Mutating an antibody Fv against an HMA domain-containing protein

The target is an HMA domain-containing protein: MANITLTVKGMSCMGCVKSVKGVLEAIKGVSKVDVDLASGKTIIEYDAPIDVSVFEKAIDEAGFEVEQ

The starting Fv, numbered sequentially along each chain: VH: QITLKESGPTLVKPTQTLTLTCSFSGFSLSTSRVWAGWIRQPPGKALEWLALINHDDEKHHTTSLKTRLTISKDTSKNQVVLTMTNMDPVDTATYYCARTGEGGSFFYARFAIWGQGTTVTVSS VL: ELVLTQPPSVSAAPGQKVTISCSGSSSNFEYLAVSWYQQLPGTAPKLLIYDDDKRPSGIPDRFSGSKSGTSATLGITGLQTGDEADYYCGTVDMISQVAVFGGGTELTVL

Folding the sequences together gives this model.
């Protein structure tokens, strides 16, 4: 079990949180996603080797951006 | 043994509301962490997913029919209910109840257990 | 919305191998969990493959699944006349959060 923490910009409501959580949970191998609306802190737990660019692309397609 | 049984009318008229019930045996909707719901198949055509509901009452509906579909559960009767409004002849299909495996998220929806289906004809 | 495209039909002789493809319309398809279903004539569908390549208990290992890029593949070896059926791939669209099925593939065993 591995995890990564990303900061997601542009979330303003719980609807945004659901969208970000949804696209990340849809990725095969992802077991848990925790999103904090106030800080944008997003913790992803996964049990397969997944490149961080996969998470970044999914977040981008949901309409949000990962802080670098 | 887990079984799913669809019930409801086999003939409805255009504009009427269809209500279908899926009765479960061999597991409990109140305690099992599963998704259950409905898939339909028009005669000679492909499967079309309609809706799912889970133990926490979370729901997903197919986009094209979202305004016509309601999915609910009655845990005391161990049943899931689909309501579809404004029926049209193109809605003629076999309607299947199906359930996922335990512990899966919606995004890994895999319909491990199916009912036998019930054929609904929409005709004047 | 994600569209899953399958060939309308495939055929092969008993004892041979056949593959059935399922192409996703989005590049995100590579990262989605894909399932496969068999529907024998006049019966309800049955789950054959889940999570791209896993078999439920009771499914023989002559059924296999794989996925690469935007294409998933169901493989069937040692074809039997009892394998004549329609085969469907399925997954969930991550953006619209709906389940989707492919159009189905009719397998004929000649």
């Amino acid at each position: 079990m591995a995890n990564i923490t990303l900061t997601v910009k542009g979330m303003s409501c719980m609807g945004c949180v659901k969208s970000v959580k949804g696209v990340l949970e849809a990725i095969k191998g992802v077991s848990k996603v925790d999103v904090d609306l106030a800080s944008g802190k997003t913790i992803i737990e996964y049990d397969a080797p997944i490149d961080v660019s996969v998470f970044e692309k999914a977040i981008d397609e949901a309409g949000f951006e990962v802080e670098q | 043994q887990i079984t799913l049984k669809e019930s409801g009318p086999t003939l409805v008229k255009p504009t009427q509301t269809l209500t279908l019930t899926c009765s479960f045996s061999g597991f409990s909707l109140s305690t099992s962490r599963v998704w259950a719901g409905w898939i339909r198949q028009p005669p000679g055509k492909a499967l079309e997913w309609l809706a799912l509901i889970n133990h926490d009452d979370e729901k997903h509906h197919t986009t094209s029919l979202k305004t016509r579909l309601t999915i609910s559960k009655d845990t005391s009767k161990n049943q899931v209910v689909l309501t579809m409004t404004n029926m049209d002849p193109v809605d003629t299909a076999t309607y299947y109840c199906a359930r996922t495996g335990e512990g899966g998220s919606f995004f890994y929806a895999r319909f491990a257990i199916w009912g036998q289906g019930t054929t609904v004809t929409v005709s004047s | 919305e994600l569209v899953l495209t399958q060939p309308p039909s495939v055929s092969a002789a008993p004892g041979q191998k056949v593959t059935i493809s399922c192409s996703g319309s989005s590049s995100n398809f590579e990262y989605l969990a894909v399932s496969w279903y068999q529907q024998l004539p006049g019966t309800a569908p049955k789950l054959l493959i889940y999570d791209d390549d896993k078999r439920p208990s009771g499914i023989p290992d002559r059924f296999s699944g794989s996925k690469s890029g935007t294409s998933a593949t169901l493989g069937i070896t040692g074809l039997q006349t009892g394998d004549e059926a329609d085969y469907y791939c399925g997954t969930v669209d991550m953006i619209s959060q709906v389940a989707v099925f492919g159009g189905g593939t009719e397998l004929t065993v000649l």

Every structure here, and every verdict on whether a mutation helps, hurts or preserves binding, is computed rather than measured.

1. VL I95, in CDR-L3, rests against target E61. Would swapping the starting design for the VL I95F variant improve our hit? Prediction: Yes, an improvement. The phenylalanine keeps that contact and adds target V23 and A62, probably because its broad ring covers more nonpolar surface on these helical residues. The mutation is carried forward.

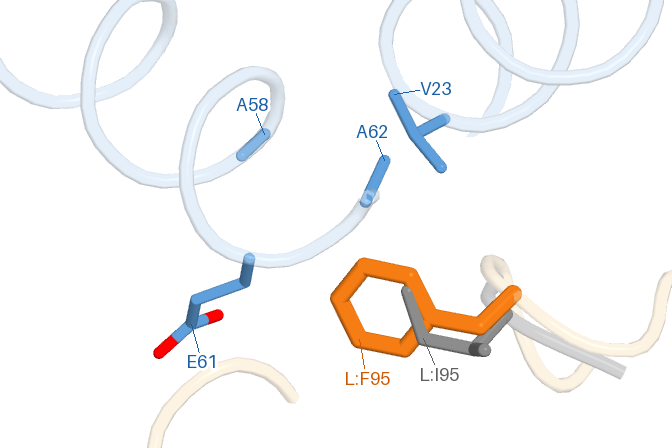
VL I95F, with the old side chain in gray, the new one in orange, and target V23, A58, E61 and A62 in blue. These views use one predicted model apiece and draw its polar contacts as dashes; a bond that most other predictions lack is treated as absent in the text.

2. VL A33, in CDR-L1, only grazes target K28. What is the effect of VL A33L on binding? Prediction: Strongly unfavourable. The variant yields no reliable bound structure, so there are no new contacts to inspect. Leucine may be too bulky for this spot. Alanine stays.

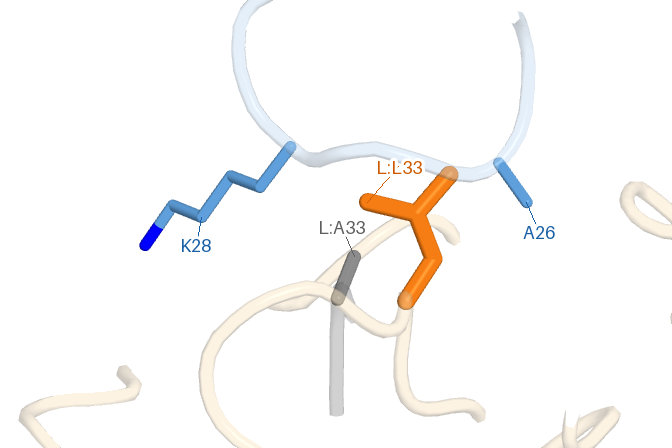
VL A33L beside target A26 and K28.

3. VL S27, in CDR-L1, hydrogen-bonds to target K57. Does VL S27W make a better or a worse binder? Prediction: A better binder. Tryptophan lies across target K57, A58 and E61 and hydrogen-bonds to E61. VL N28 loses its own bond to that glutamate, while VL F95 gains contact with target A58. The indole likely suits this helix by combining a wide packing face with an NH donor. The mutation is kept.

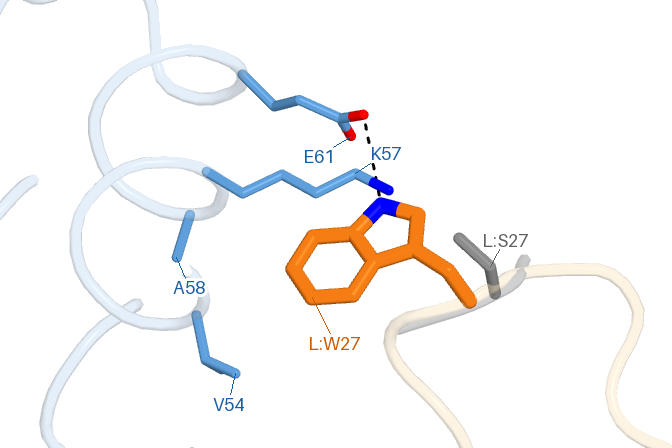
VL S27W with target V54, K57, A58 and E61.

4. VL M94, in CDR-L3, nestles against target V23 and A26. Would the VL M94Y variant bind less well than the best design so far? Prediction: Yes, much less well. No convincing complex emerges. A flexible methionine can plausibly mould itself to this small hydrophobic patch where a rigid, polar-tipped ring cannot. Methionine remains.

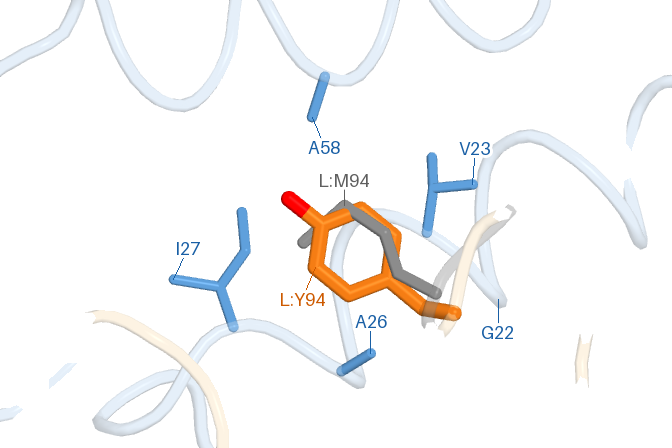
VL M94Y among target G22, V23, A26, I27 and A58.

5. Back to VL A33 and its glancing contact with target K28: is VL A33S a good idea or a bad one? Prediction: Neither, really. Binding holds steady. Serine brushes the lysine just as lightly. Set beside the leucine result, this suggests that size matters more here than polarity. The design keeps alanine.

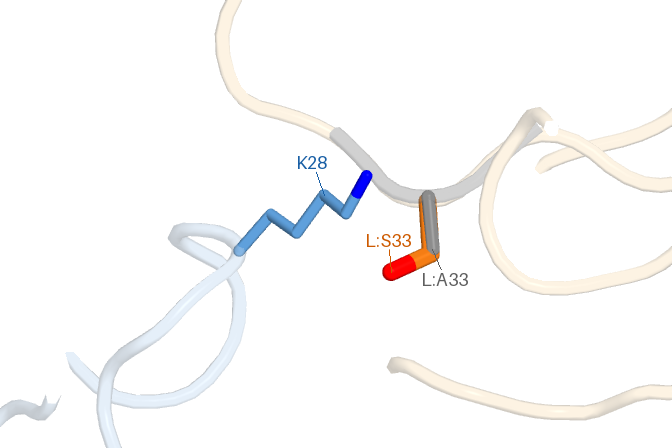
VL A33S next to target K28.

6. VL L32, in CDR-L1, sits against target A26. Which bin does VL L32D belong in: stronger binder, weaker binder or no change? Prediction: Weaker binder, by a wide margin. The Fv can no longer be placed on the target with confidence. The likely cost is burying a charge against an alanine methyl group, which offers nothing to replace the lost water. Leucine stays.

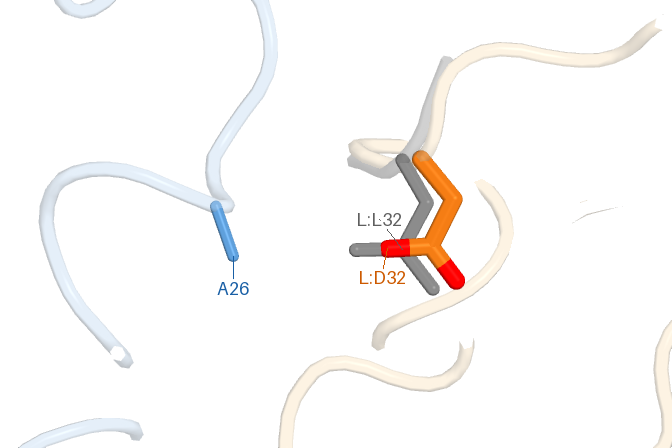
VL L32D next to target A26.

7. VH F107, in CDR-H3, covers target G22, E25 and A26. Would trading the best design so far for the VH F107W variant improve our hit? Prediction: Yes, an improvement. Tryptophan touches the same residues, so the contacts alone don't explain the gain. Its larger ring may cover more of the helix surface left open by the small glycine and alanine. The mutation joins the design.

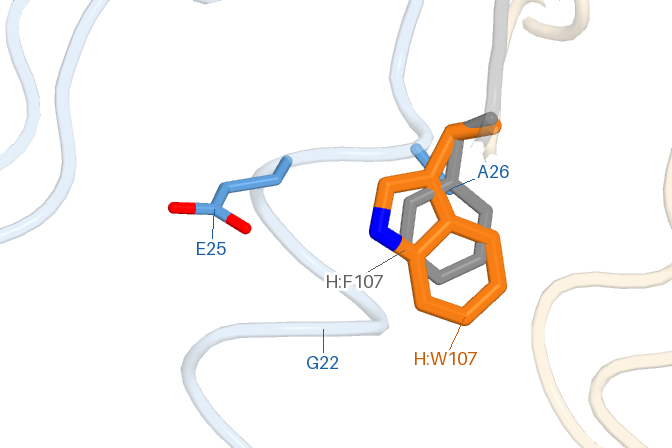
VH F107W with target G22, E25 and A26.

8. VL W27 spans target K57, A58 and E61, with a hydrogen bond to E61. How does VL W27F affect binding? Prediction: Unfavourably; binding suffers badly. Phenylalanine still meets target K57 and E61, but the hydrogen bond is gone, and neither it nor VL F95 reaches target A58. VH W107 gains a hydrogen bond to target E25, apparently too little to compensate. A ring with no polar group seems a poor match for this charged patch. Tryptophan is retained.

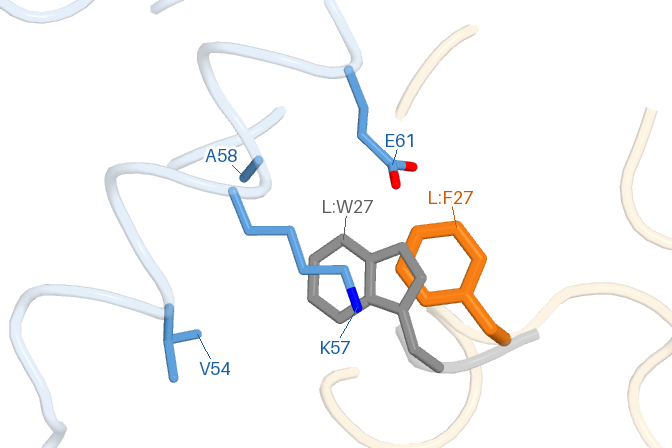
VL W27F with target V54, K57, A58 and E61.

9. VL Y31, in CDR-L1, leans on target V54 and shares a backbone-to-backbone hydrogen bond with target K28. Does VL Y31W turn this into a better or a worse binder? Prediction: Neither; it stays comparable. Tryptophan preserves both interactions and also reaches target I50. Tyrosine may already supply most of the useful packing, and it stays.

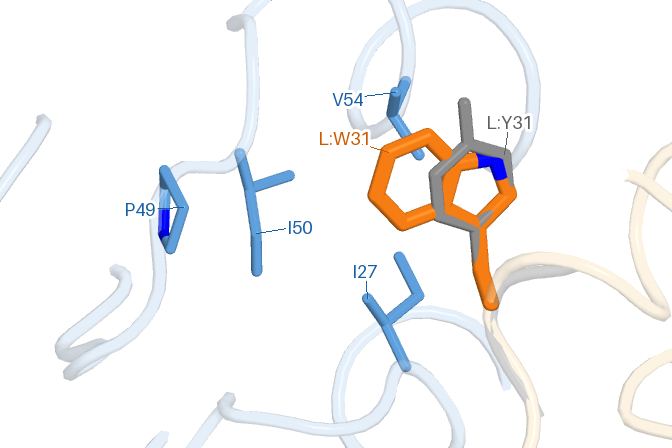
VL Y31W near target I27, P49, I50 and V54.

10. VL W27S puts the original serine in place of the tryptophan lying along target K57, A58 and E61. Would this variant bind less well than the best design so far? Prediction: Yes, less well. The ring's packing disappears, as does the contact between VL F95 and target A58. Serine bonds to target K57 again, and further hydrogen bonds link VL N28 to target E61, VH W107 to target E25, and VH Y108 to the target V30 backbone. Restored polar contacts may be why serine costs less than phenylalanine. Tryptophan stays.

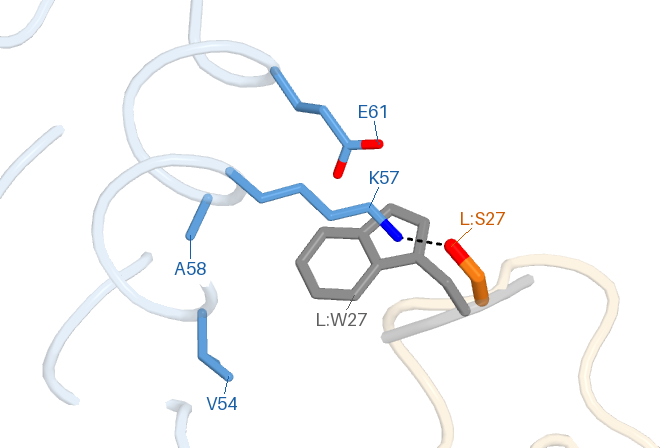
VL W27S with target V54, K57, A58 and E61.

11. VH Y108, in CDR-H3, lies against target K28 and hydrogen-bonds to the backbone of target I27 and G29, all in a loop. So, VH Y108A: good idea or bad idea? Prediction: Neither; binding is about the same. Alanine makes no lasting contact with the target, so the contacts don't account for the result. Perhaps the tyrosine's bonds are worth little more than the bonds to water they replace. The mutation is not adopted.

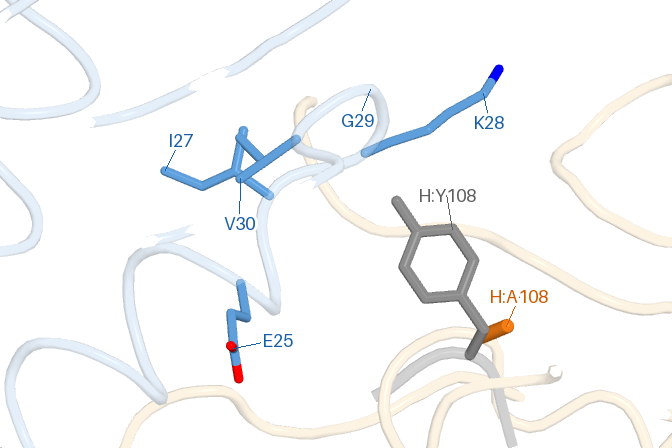
VH Y108A beside target E25, I27, K28, G29 and V30.

12. VL Y31L replaces the tyrosine that touches target V54 and pairs with the backbone of target K28. Is that a stronger binder, a weaker binder or no change? Prediction: Weaker binder. Leucine keeps both interactions and adds target I27, so no missing contact explains the drop. Since tryptophan is tolerated, a flat aromatic face may be what counts. Tyrosine remains.

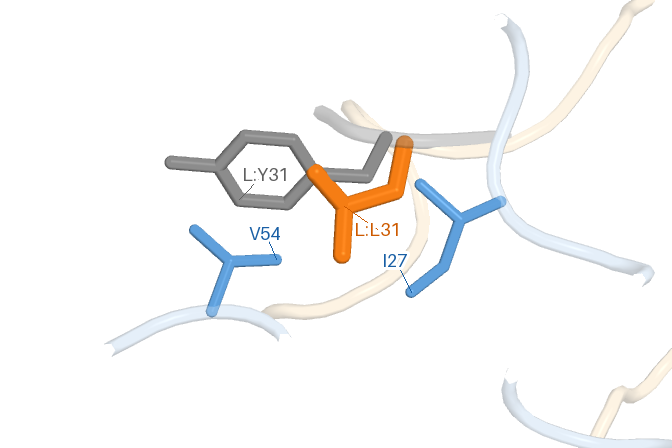
VL Y31L with target I27 and V54.

13. VL Y31V puts a short, branched side chain in place of the same tyrosine, by target V54 and K28. Would this variant improve on the best design so far? Prediction: No, a setback. Like leucine, valine touches target I27 and V54 and retains the backbone bond. This strengthens the inference that hydrophobicity alone cannot replace a large ring here. Tyrosine is kept.

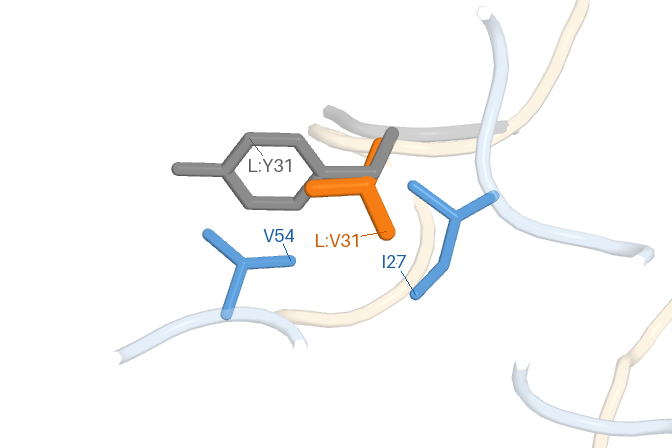
VL Y31V with target I27 and V54.

14. VL F95 now contacts target V23, A58, E61 and A62. How would you characterise the effect of VL F95Y? Prediction: Neutral; binding is essentially unaltered. Tyrosine holds those contacts and adds a hydrogen bond to target E61. Elsewhere, VL W27 picks up target V54 and VH Y108 loses its packing against target K28. The ring probably does the work, with the new bond merely repaying the cost of stripping water from the hydroxyl. Phenylalanine stays.

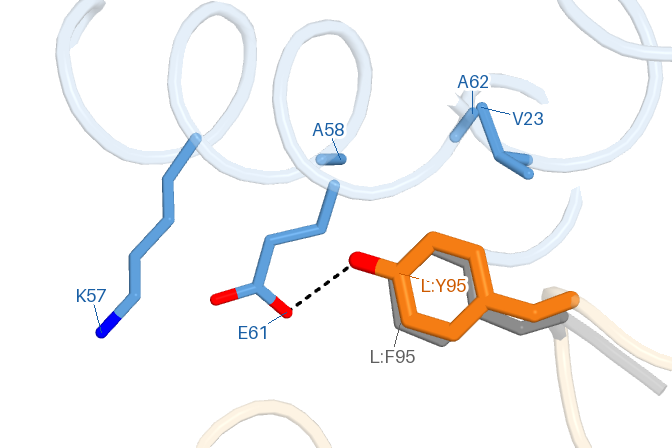
VL F95Y among target V23, K57, A58, E61 and A62.

15. VL F95R exchanges that ring, set against target V23, A58, E61 and A62, for a positive charge. Would the variant bind less well than the best design so far? Prediction: Yes, far less well. Arginine forms a salt bridge with target E61 but gives up the packing. The site appears to reward nonpolar coverage much more than charge pairing, and the mutation is dropped.

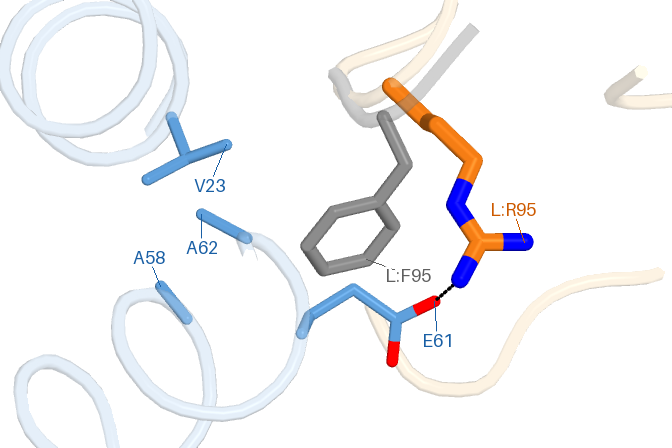
VL F95R with target V23, A58, E61 and A62.

The best design overall combines VH F107W, VL S27W and VL I95F. It is predicted to bind far better than the starting Fv, with a confidently modelled interface.

Its sequence: VH: QITLKESGPTLVKPTQTLTLTCSFSGFSLSTSRVWAGWIRQPPGKALEWLALINHDDEKHHTTSLKTRLTISKDTSKNQVVLTMTNMDPVDTATYYCARTGEGGSFWYARFAIWGQGTTVTVSS VL: ELVLTQPPSVSAAPGQKVTISCSGSSWNFEYLAVSWYQQLPGTAPKLLIYDDDKRPSGIPDRFSGSKSGTSATLGITGLQTGDEADYYCGTVDMFSQVAVFGGGTELTVL

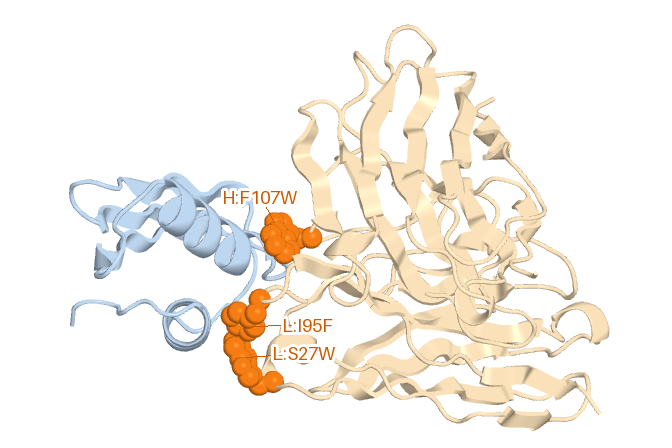
The final complex, with the target in pale blue, the binder in pale orange and the side chains that differ from the start as orange spheres.

What does this target want from a binder? The predictions favour aromatic rings laid against its helices. That means tryptophan at VH 107 over target G22, E25 and A26, and phenylalanine or tyrosine at VL 95 against target V23, A58, E61 and A62. At VL 27 they favour tryptophan, which both packs and donates a hydrogen bond to target E61.

Around those anchors, they favour tyrosine or tryptophan at VL 31, a small residue at VL 33, and keeping the nonpolar VL L32 and VL M94 against target A26. VH Y108 looks dispensable despite its hydrogen bonds. VL D51 and VL D52 engage target K28 in the model, but their importance is untested.

The changes to avoid, on these predictions, are aspartate at VL 32, arginine at VL 95, added bulk at VL 33 or VL 94, phenylalanine or serine at VL 27, and leucine or valine at VL 31. Wherever a variant here trades aromatic packing for extra hydrogen bonds or a salt bridge, predicted binding falls.